# A helical minibinder on a Shewanella PD-(D/E)XK nuclease domain-containing protein

The surface covered by the binder lay on a PD-(D/E)XK nuclease domain-containing protein from Shewanella. It comprised a helical face of mixed nonpolar and charged side chains, an adjoining loop and strand, and the target's N-terminal segment.

Target sequence: MNQESLFEDLPEVDSGKYEASMLSNQKFCDQVEQSLVALGFREVQGVPSQNEFLKSAPYTDMYGGIRKAAFLVQHQTLGAVRIEAHKQEQSGSVDQKFPFFLESLRLAPEHNLVILLGGKGYKQKAFDWIKTAARNTQDKQIKVFSDLDEFISFFVSK

Starting sequence of the 79-residue, three-helix binder: SEEAEMKRRLSELLFRTRKELFEALYGDDPDFDEYVDQIRQEIRKQITPDMSPNEIFDLHKRLWVIAMSRVDEIRRRRQ

Predicted starting complex, target first:
Amino acid sequence: MNQESLFEDLPEVDSGKYEASMLSNQKFCDQVEQSLVALGFREVQGVPSQNEFLKSAPYTDMYGGIRKAAFLVQHQTLGAVRIEAHKQEQSGSVDQKFPFFLESLRLAPEHNLVILLGGKGYKQKAFDWIKTAARNTQDKQIKVFSDLDEFISFFVSK
Amino acid sequence: SEEAEMKRRLSELLFRTRKELFEALYGDDPDFDEYVDQIRQEIRKQITPDMSPNEIFDLHKRLWVIAMSRVDEIRRRRQ
Repeated sequence: MNQESLFEDLPEVDSGKYEASMLSNQKFCDQVEQSLVALGFREVQGVPSQNEFLKSAPYTDMYGGIRKAAFLVQHQTLGAVRIEAHKQEQSGSVDQKFPFFLESLRLAPEHNLVILLGGKGYKQKAFDWIKTAARNTQDKQIKVFSDLDEFISFFVSK
Repeated sequence: SEEAEMKRRLSELLFRTRKELFEALYGDDPDFDEYVDQIRQEIRKQITPDMSPNEIFDLHKRLWVIAMSRVDEIRRRRQ
């Protein structure tokens, strides 16, 4: 008896939906950037010094993979903080990538890491999973925020 | 080789972590084990010894996103 196939005949992504999704995430990253500037951080184009940040910040993970995250911030108390920032307006797209975000940061060189999840399109069970999995990460502090104001409060409180 | 073993360990780590989320979402599905087997087989089919760590990461990301989207569609049709 045939089971449902997972890997046949997937429809192409609607280019209009794809473009709108890209613009929404771009706006979210702009909001994060504006928040960092409002907190007194300054954008640089290379390795950030104290109170500076780099956008689209590359890193080499412990397996030699080259990845980028939305931000690398040199925080006065926390030191280097690597930040992933993703927004999804509709269900089923961003939460499918949550393990990727988590594994990428687990393998990154920084000790303090942040996952910012904007929008309301992700499943609650996926969010609960990534919060627990991040908390259970050994030898790193990975924080997950679904509210930019909560992230700002965390950053200020340190 | 040392590099080949490292890449195998990376692939196993990525699979395990993604399976954890998949189980959290769909672990009570009667077809859960079959879906996991399909994903495992598709990864084995597409992975090659010359893939870089980045390519291995990207393969797992792509295939798991495809699979989870398809499972969501299947489950919606049942309801």

All structures and binding effects here were computed rather than measured, and may be mistaken. Each round compared one binder substitution with the parent, the best design up to that point, and only improvements were carried forward.

## The face of helix 1

In round 1, p.Glu20Asp had no appreciable effect on predicted binding and was not kept. Both acidic side chains rested against target Trp129, so the contact survived the loss of a methylene group.

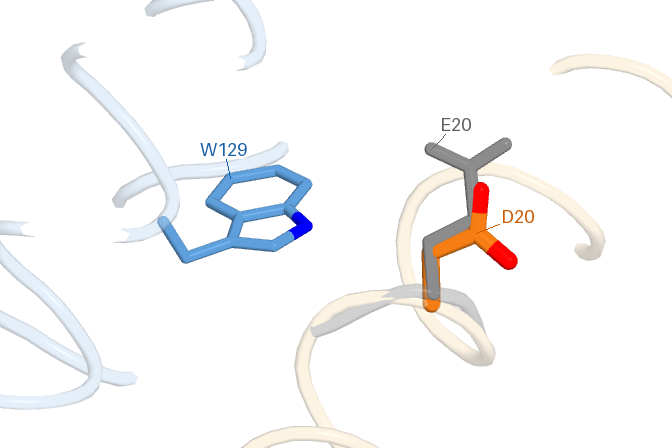
The p.Glu20Asp substitution beside target Trp129, with the old side chain in gray, the new one in orange and the target in blue. These views use one predicted model apiece and draw its polar contacts as dashes; the description keeps to bonds found in a majority of the models.

The p.Leu13Arg variant of round 2 looked like a far better binder than the parent in the prediction. Leucine had only grazed target Tyr63, Glu103 and Leu107, whereas arginine lay against Glu103 and Leu107 and formed a salt bridge with the glutamate. Its aliphatic stem and charged tip probably suited this pairing of a nonpolar and an acidic residue. The variant became the parent.

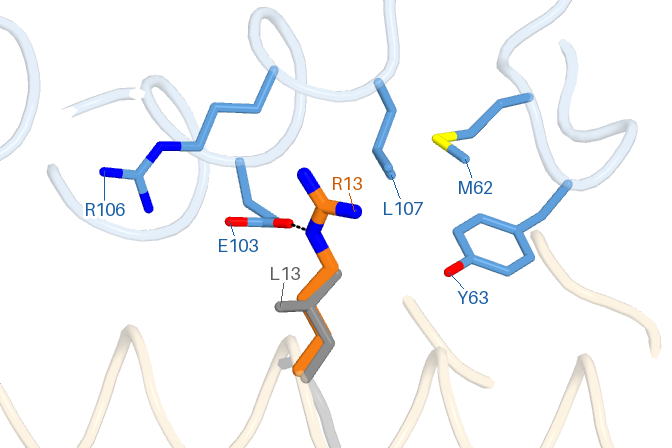
The p.Leu13Arg substitution with target Tyr63, Glu103, Arg106 and Leu107.

In round 3, p.Thr17Asp gave a far worse predicted binder and was discarded. Threonine had touched target Pro99 and Trp129 and hydrogen-bonded to Glu103. Aspartate gained a salt bridge to target Arg106 but brought a negative charge close to Glu103, while binder Arg13 lost its packing. Repulsion and poorer fit appeared to outweigh the new ion pair.

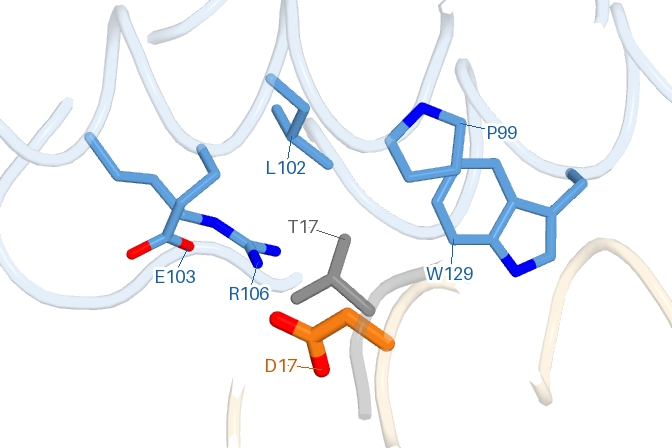
The p.Thr17Asp substitution with target Pro99, Glu103, Arg106 and Trp129.

In round 4, p.Arg13Gly was computed to be strongly unfavorable, and arginine stayed. With no side chain, glycine gave up the salt bridge and made no steady target contact. Binder Asn54 also lost its hydrogen bond to the backbone of target Ile66, and glycine's flexibility may have destabilized helix 1.

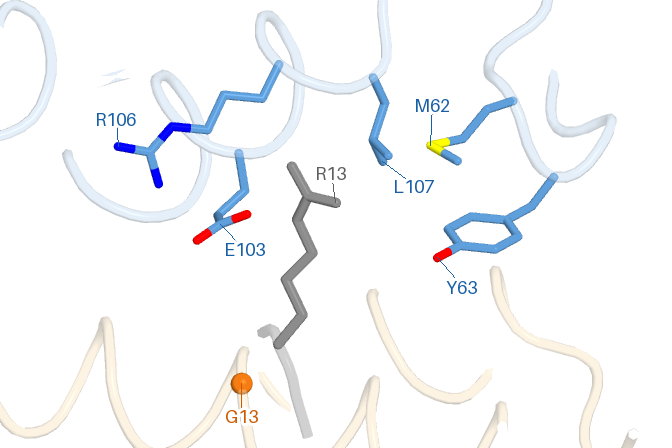
The p.Arg13Gly substitution with target Tyr63, Glu103 and Leu107.

The modelled p.Met6Phe variant of round 5 looked like a much worse binder than the parent and was dropped. Both residues, early in helix 1, met Tyr63 in the target's loop. Binder Arg13, however, gained a hydrogen bond to that tyrosine and lost its packing against target Glu103 and Leu107, suggesting that the rigid ring disturbed the fit farther along the helix.

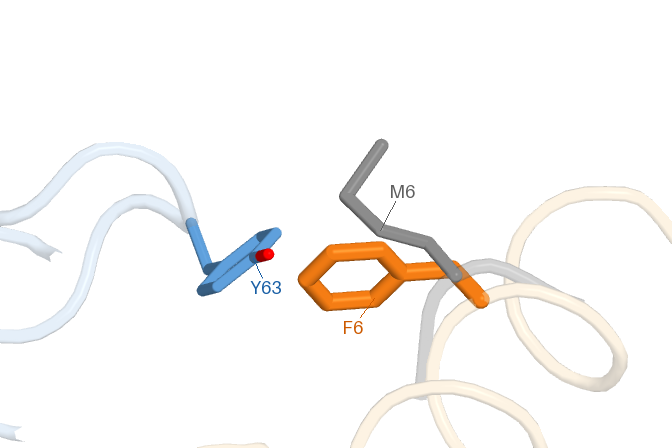
The p.Met6Phe substitution beside target Tyr63.

In round 6, the p.Arg13Lys variant was predicted to bind the target far less well than the parent and was rejected. Lysine preserved the charge but only brushed target Glu103, without the salt bridge or the Leu107 contact. Arginine's longer reach and broad guanidinium group therefore seemed to matter.

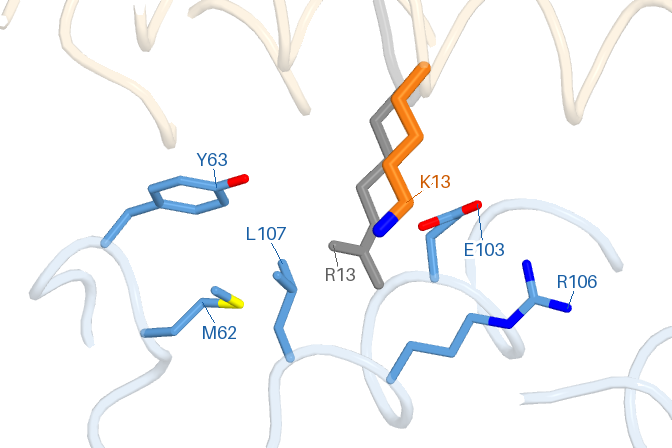
The p.Arg13Lys substitution with target Tyr63, Glu103 and Leu107.

## The end of helix 1 and the face of helix 2

In round 7, p.Leu25Arg was strongly unfavorable in the prediction and was not kept. Leucine, late in helix 1, had nestled against target Lys125 and Ala126. A positive charge might be poorly tolerated beside that lysine, but the variant could not be placed reliably on the target, so the explanation remained conjecture.

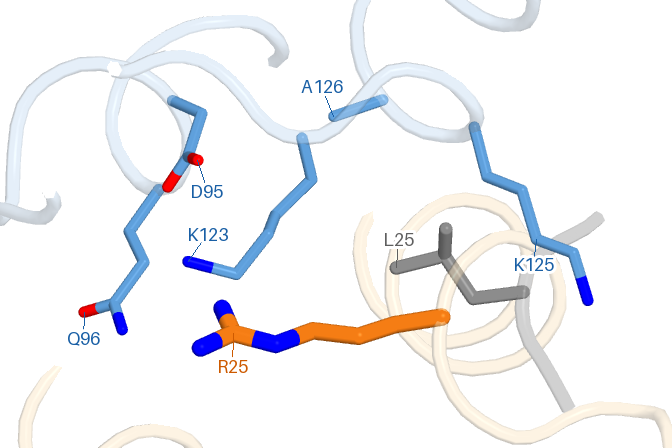
The p.Leu25Arg substitution with target Lys123, Lys125 and Ala126.

The p.Gln38Tyr variant of round 8 looked neither better nor worse than the parent in predicted binding, so glutamine remained. From helix 2, glutamine had hydrogen-bonded to the backbone of target Glu4 and Leu6. Tyrosine instead hydrogen-bonded to target Ser5 and lay along Ser5, Leu6 and Phe7, apparently an even exchange.

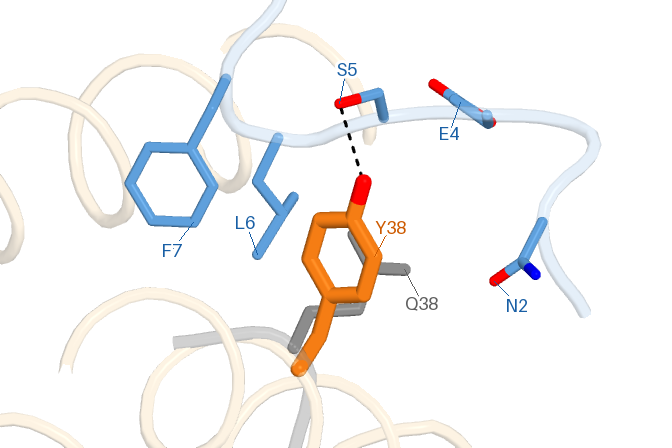
The p.Gln38Tyr substitution with target Glu4, Ser5, Leu6 and Phe7.

## The middle of helix 1

In round 9, p.Arg13Ala yielded a far worse computed binder and was set aside. The methyl group scarcely reached target Glu103. Binder Arg18 took up a salt bridge with that glutamate but left target Phe100, suggesting that an ion pair from another position could not replace the original arrangement.

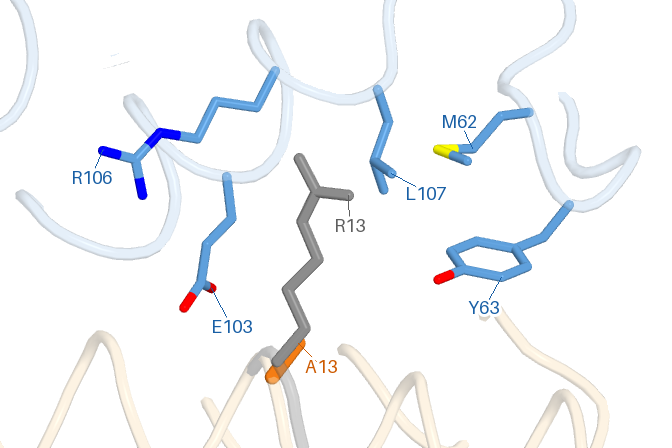
The p.Arg13Ala substitution with target Tyr63, Glu103 and Leu107.

In round 10, p.Arg13His was predicted to be highly unfavorable, and the parent stood. Histidine, shorter than arginine and usually neutral, made only glancing contact with target Glu103 and Arg106. Binder Arg18 again paired with Glu103, while binder Thr17 lost its hydrogen bond to it.

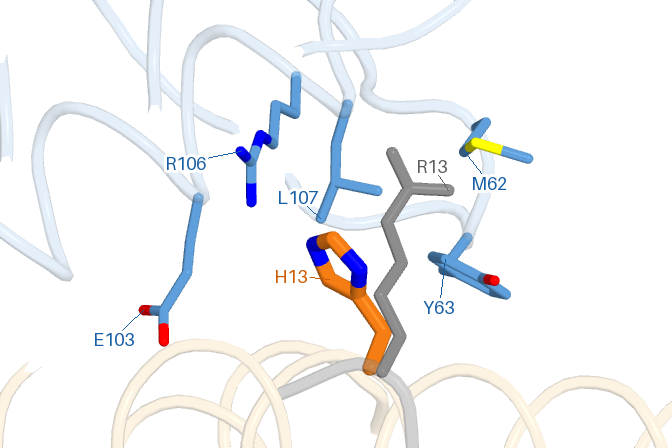
The p.Arg13His substitution with target Glu103, Arg106 and Leu107.

As modelled in round 11, the p.Leu10Val variant looked like a far worse binder than the parent and was discarded. Valine still touched target Tyr63, but binder Met6, Arg13 and Leu14 lost contact with target Tyr63, Leu107 and Glu103, respectively. The shorter, β-branched side chain may have changed how the helix was seated.

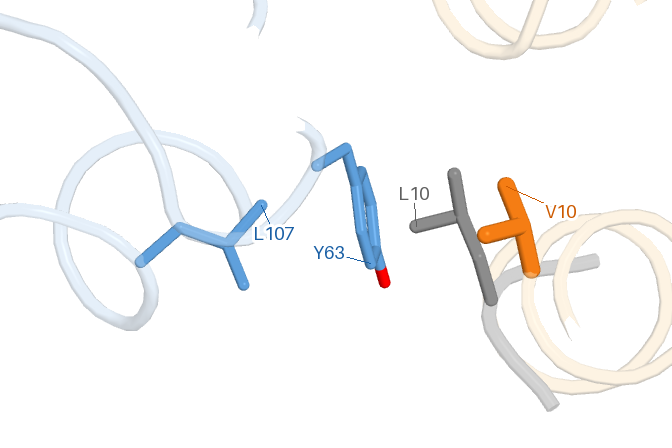
The p.Leu10Val substitution with target Tyr63 and Leu107.

In round 12, the p.Arg18Ala variant was a better predicted binder than the parent. Alanine kept arginine's contacts with target Pro99 and Phe100, while binder Leu14 now reached Phe100 and binder Val65 met target Lys97. A small, helix-favoring residue probably suited this nonpolar patch better than a long, charged one, although binder Lys61 now sat near the like charge of target Arg67. The new parent carried p.Leu13Arg + p.Arg18Ala.

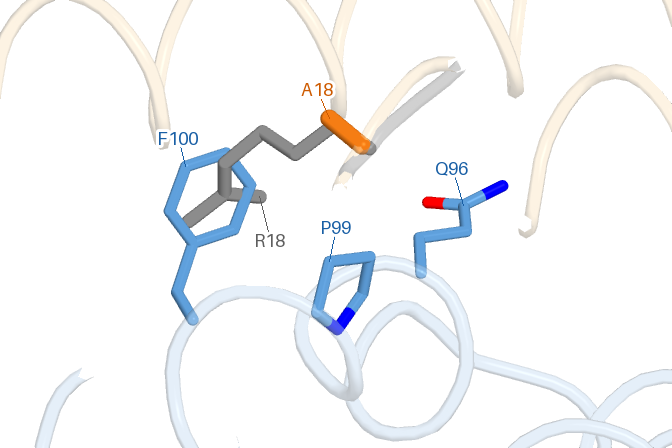
The p.Arg18Ala substitution with target Gln96, Pro99 and Phe100.

## Helix 3 and the neighboring helices

In round 13, p.Leu63Gln had essentially no effect on predicted binding and was not adopted. From helix 3, both residues contacted target Phe7, so this contact apparently did not require a fully nonpolar partner.

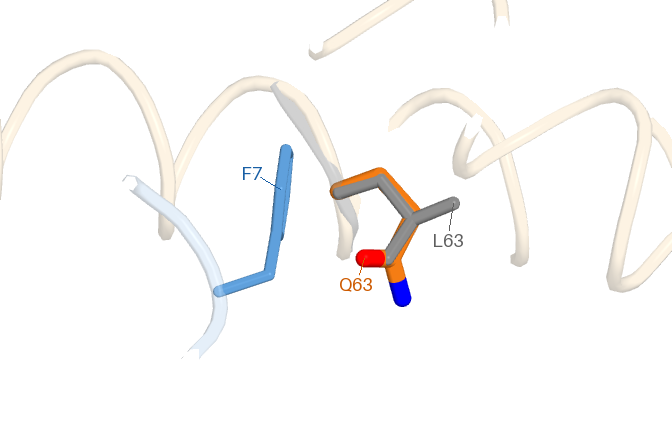
The p.Leu63Gln substitution beside target Phe7.

The modelled p.Met6Glu variant of round 14 looked like neither a better nor a worse binder than the parent, and methionine stayed. Glutamate maintained the contact with target Tyr63. Alongside the phenylalanine result in the earlier parent, this suggested that a flexible, unbranched shape mattered more here than hydrophobicity.

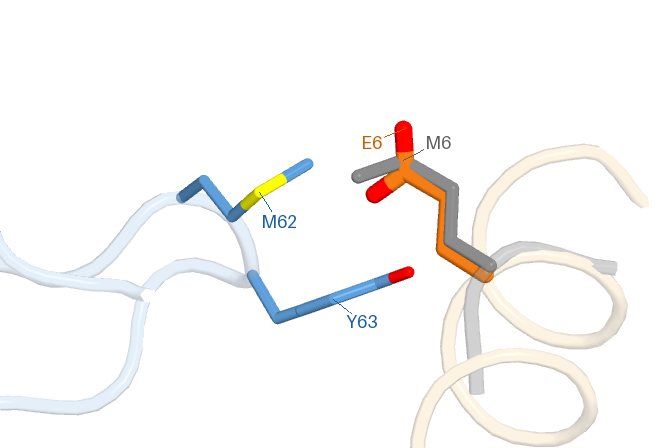
The p.Met6Glu substitution with target Met62 and Tyr63.

In round 15, the p.Lys61Glu variant was predicted to bind about as well as the parent and was not retained. Reversing this helix 3 charge removed the like-charge pairing with target Arg67 and preserved contacts with target Lys97 and Phe100. The contacts did not explain why no gain followed.

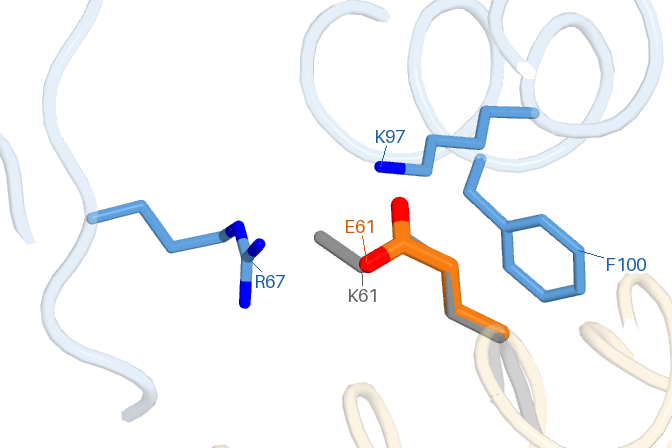
The p.Lys61Glu substitution with target Arg67, Lys97 and Phe100.

In round 16, p.Thr17Val left computed binding about the same, and threonine was kept. Valine, similar in shape, held the contacts of this helix 1 position with target Pro99, Glu103 and Trp129 but could not form the hydrogen bond. The hydroxyl thus seemed dispensable, pointing to charge and fit as aspartate's earlier difficulty.

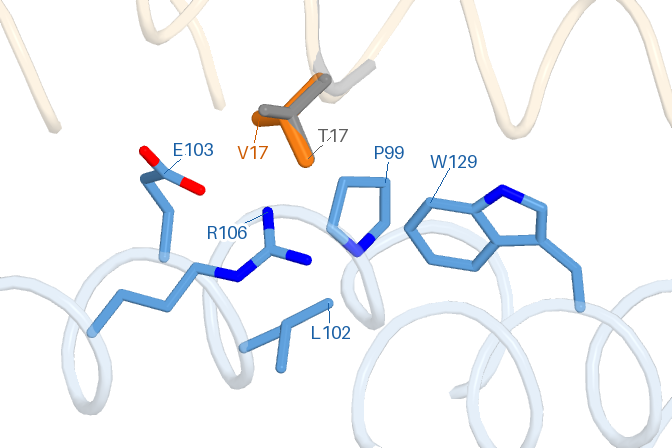
The p.Thr17Val substitution with target Pro99, Glu103 and Trp129.

The p.Arg62Met variant of round 17 looked no stronger or weaker than the parent in predicted binding and was not carried forward. Neither side chain at this helix 3 position engaged the target consistently, which probably explained the tolerance.

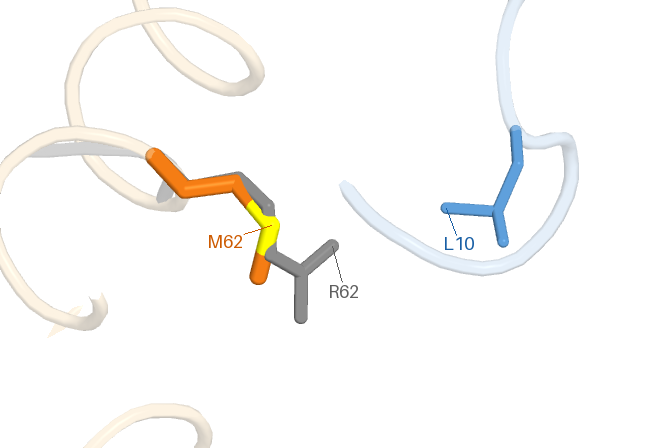
The p.Arg62Met substitution with target Leu10.

In round 18, p.Glu34Gly gave about as good a predicted binder as the parent, which remained in place. Glutamate in helix 2 had only skimmed target Met1 and Asn2, and glycine just reached Gln3, so there seemed to be little to lose.

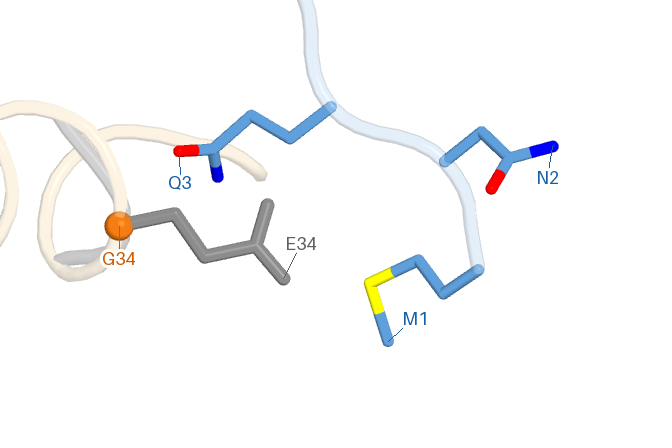
The p.Glu34Gly substitution with target Met1, Asn2 and Gln3.

## The interface as a whole

The best design of the series was p.Leu13Arg + p.Arg18Ala. It ranked far above the starting design in predicted binding, and its interface was modelled with confidence.

Final sequence: SEEAEMKRRLSERLFRTAKELFEALYGDDPDFDEYVDQIRQEIRKQITPDMSPNEIFDLHKRLWVIAMSRVDEIRRRRQ

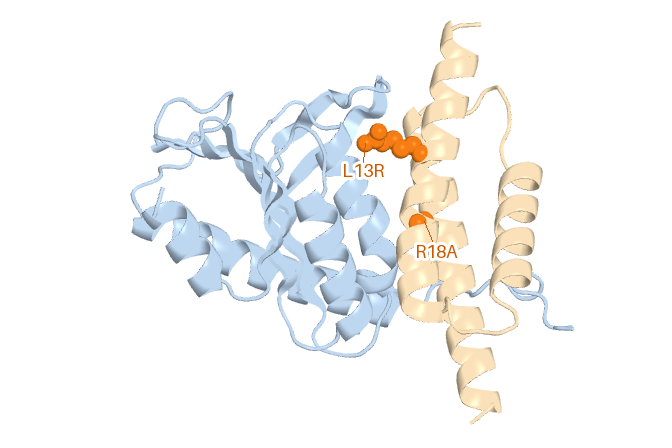
The final complex, with the target in pale blue, the binder in pale orange and the side chains of p.Leu13Arg + p.Arg18Ala as orange spheres.

The predictions favored a closely fitted helix 1. At binder position 13 they called for arginine against target Glu103 and Leu107, with leucine, glycine, lysine, alanine and histidine all far behind. They preferred alanine to arginine at 18, over target Pro99 and Phe100, and accepted a compact, uncharged threonine or valine at 17. Leucine was favored at 10 and 25, and a flexible methionine or glutamate at 6.

Binder positions 20, 34, 38, 61, 62 and 63 each tolerated the one alternative tried. Other modelled contacts went untested, including binder Phe57 against target Phe100, binder Ile39 and Ile66 around target Phe7, and the salt bridges from binder Asp58 and Arg70 to target Arg67 and Glu4, respectively.

Besides replacing Arg13, the predictions argued against aspartate at binder position 17 beside target Glu103, a bulky ring at 6, valine at 10 and arginine at 25.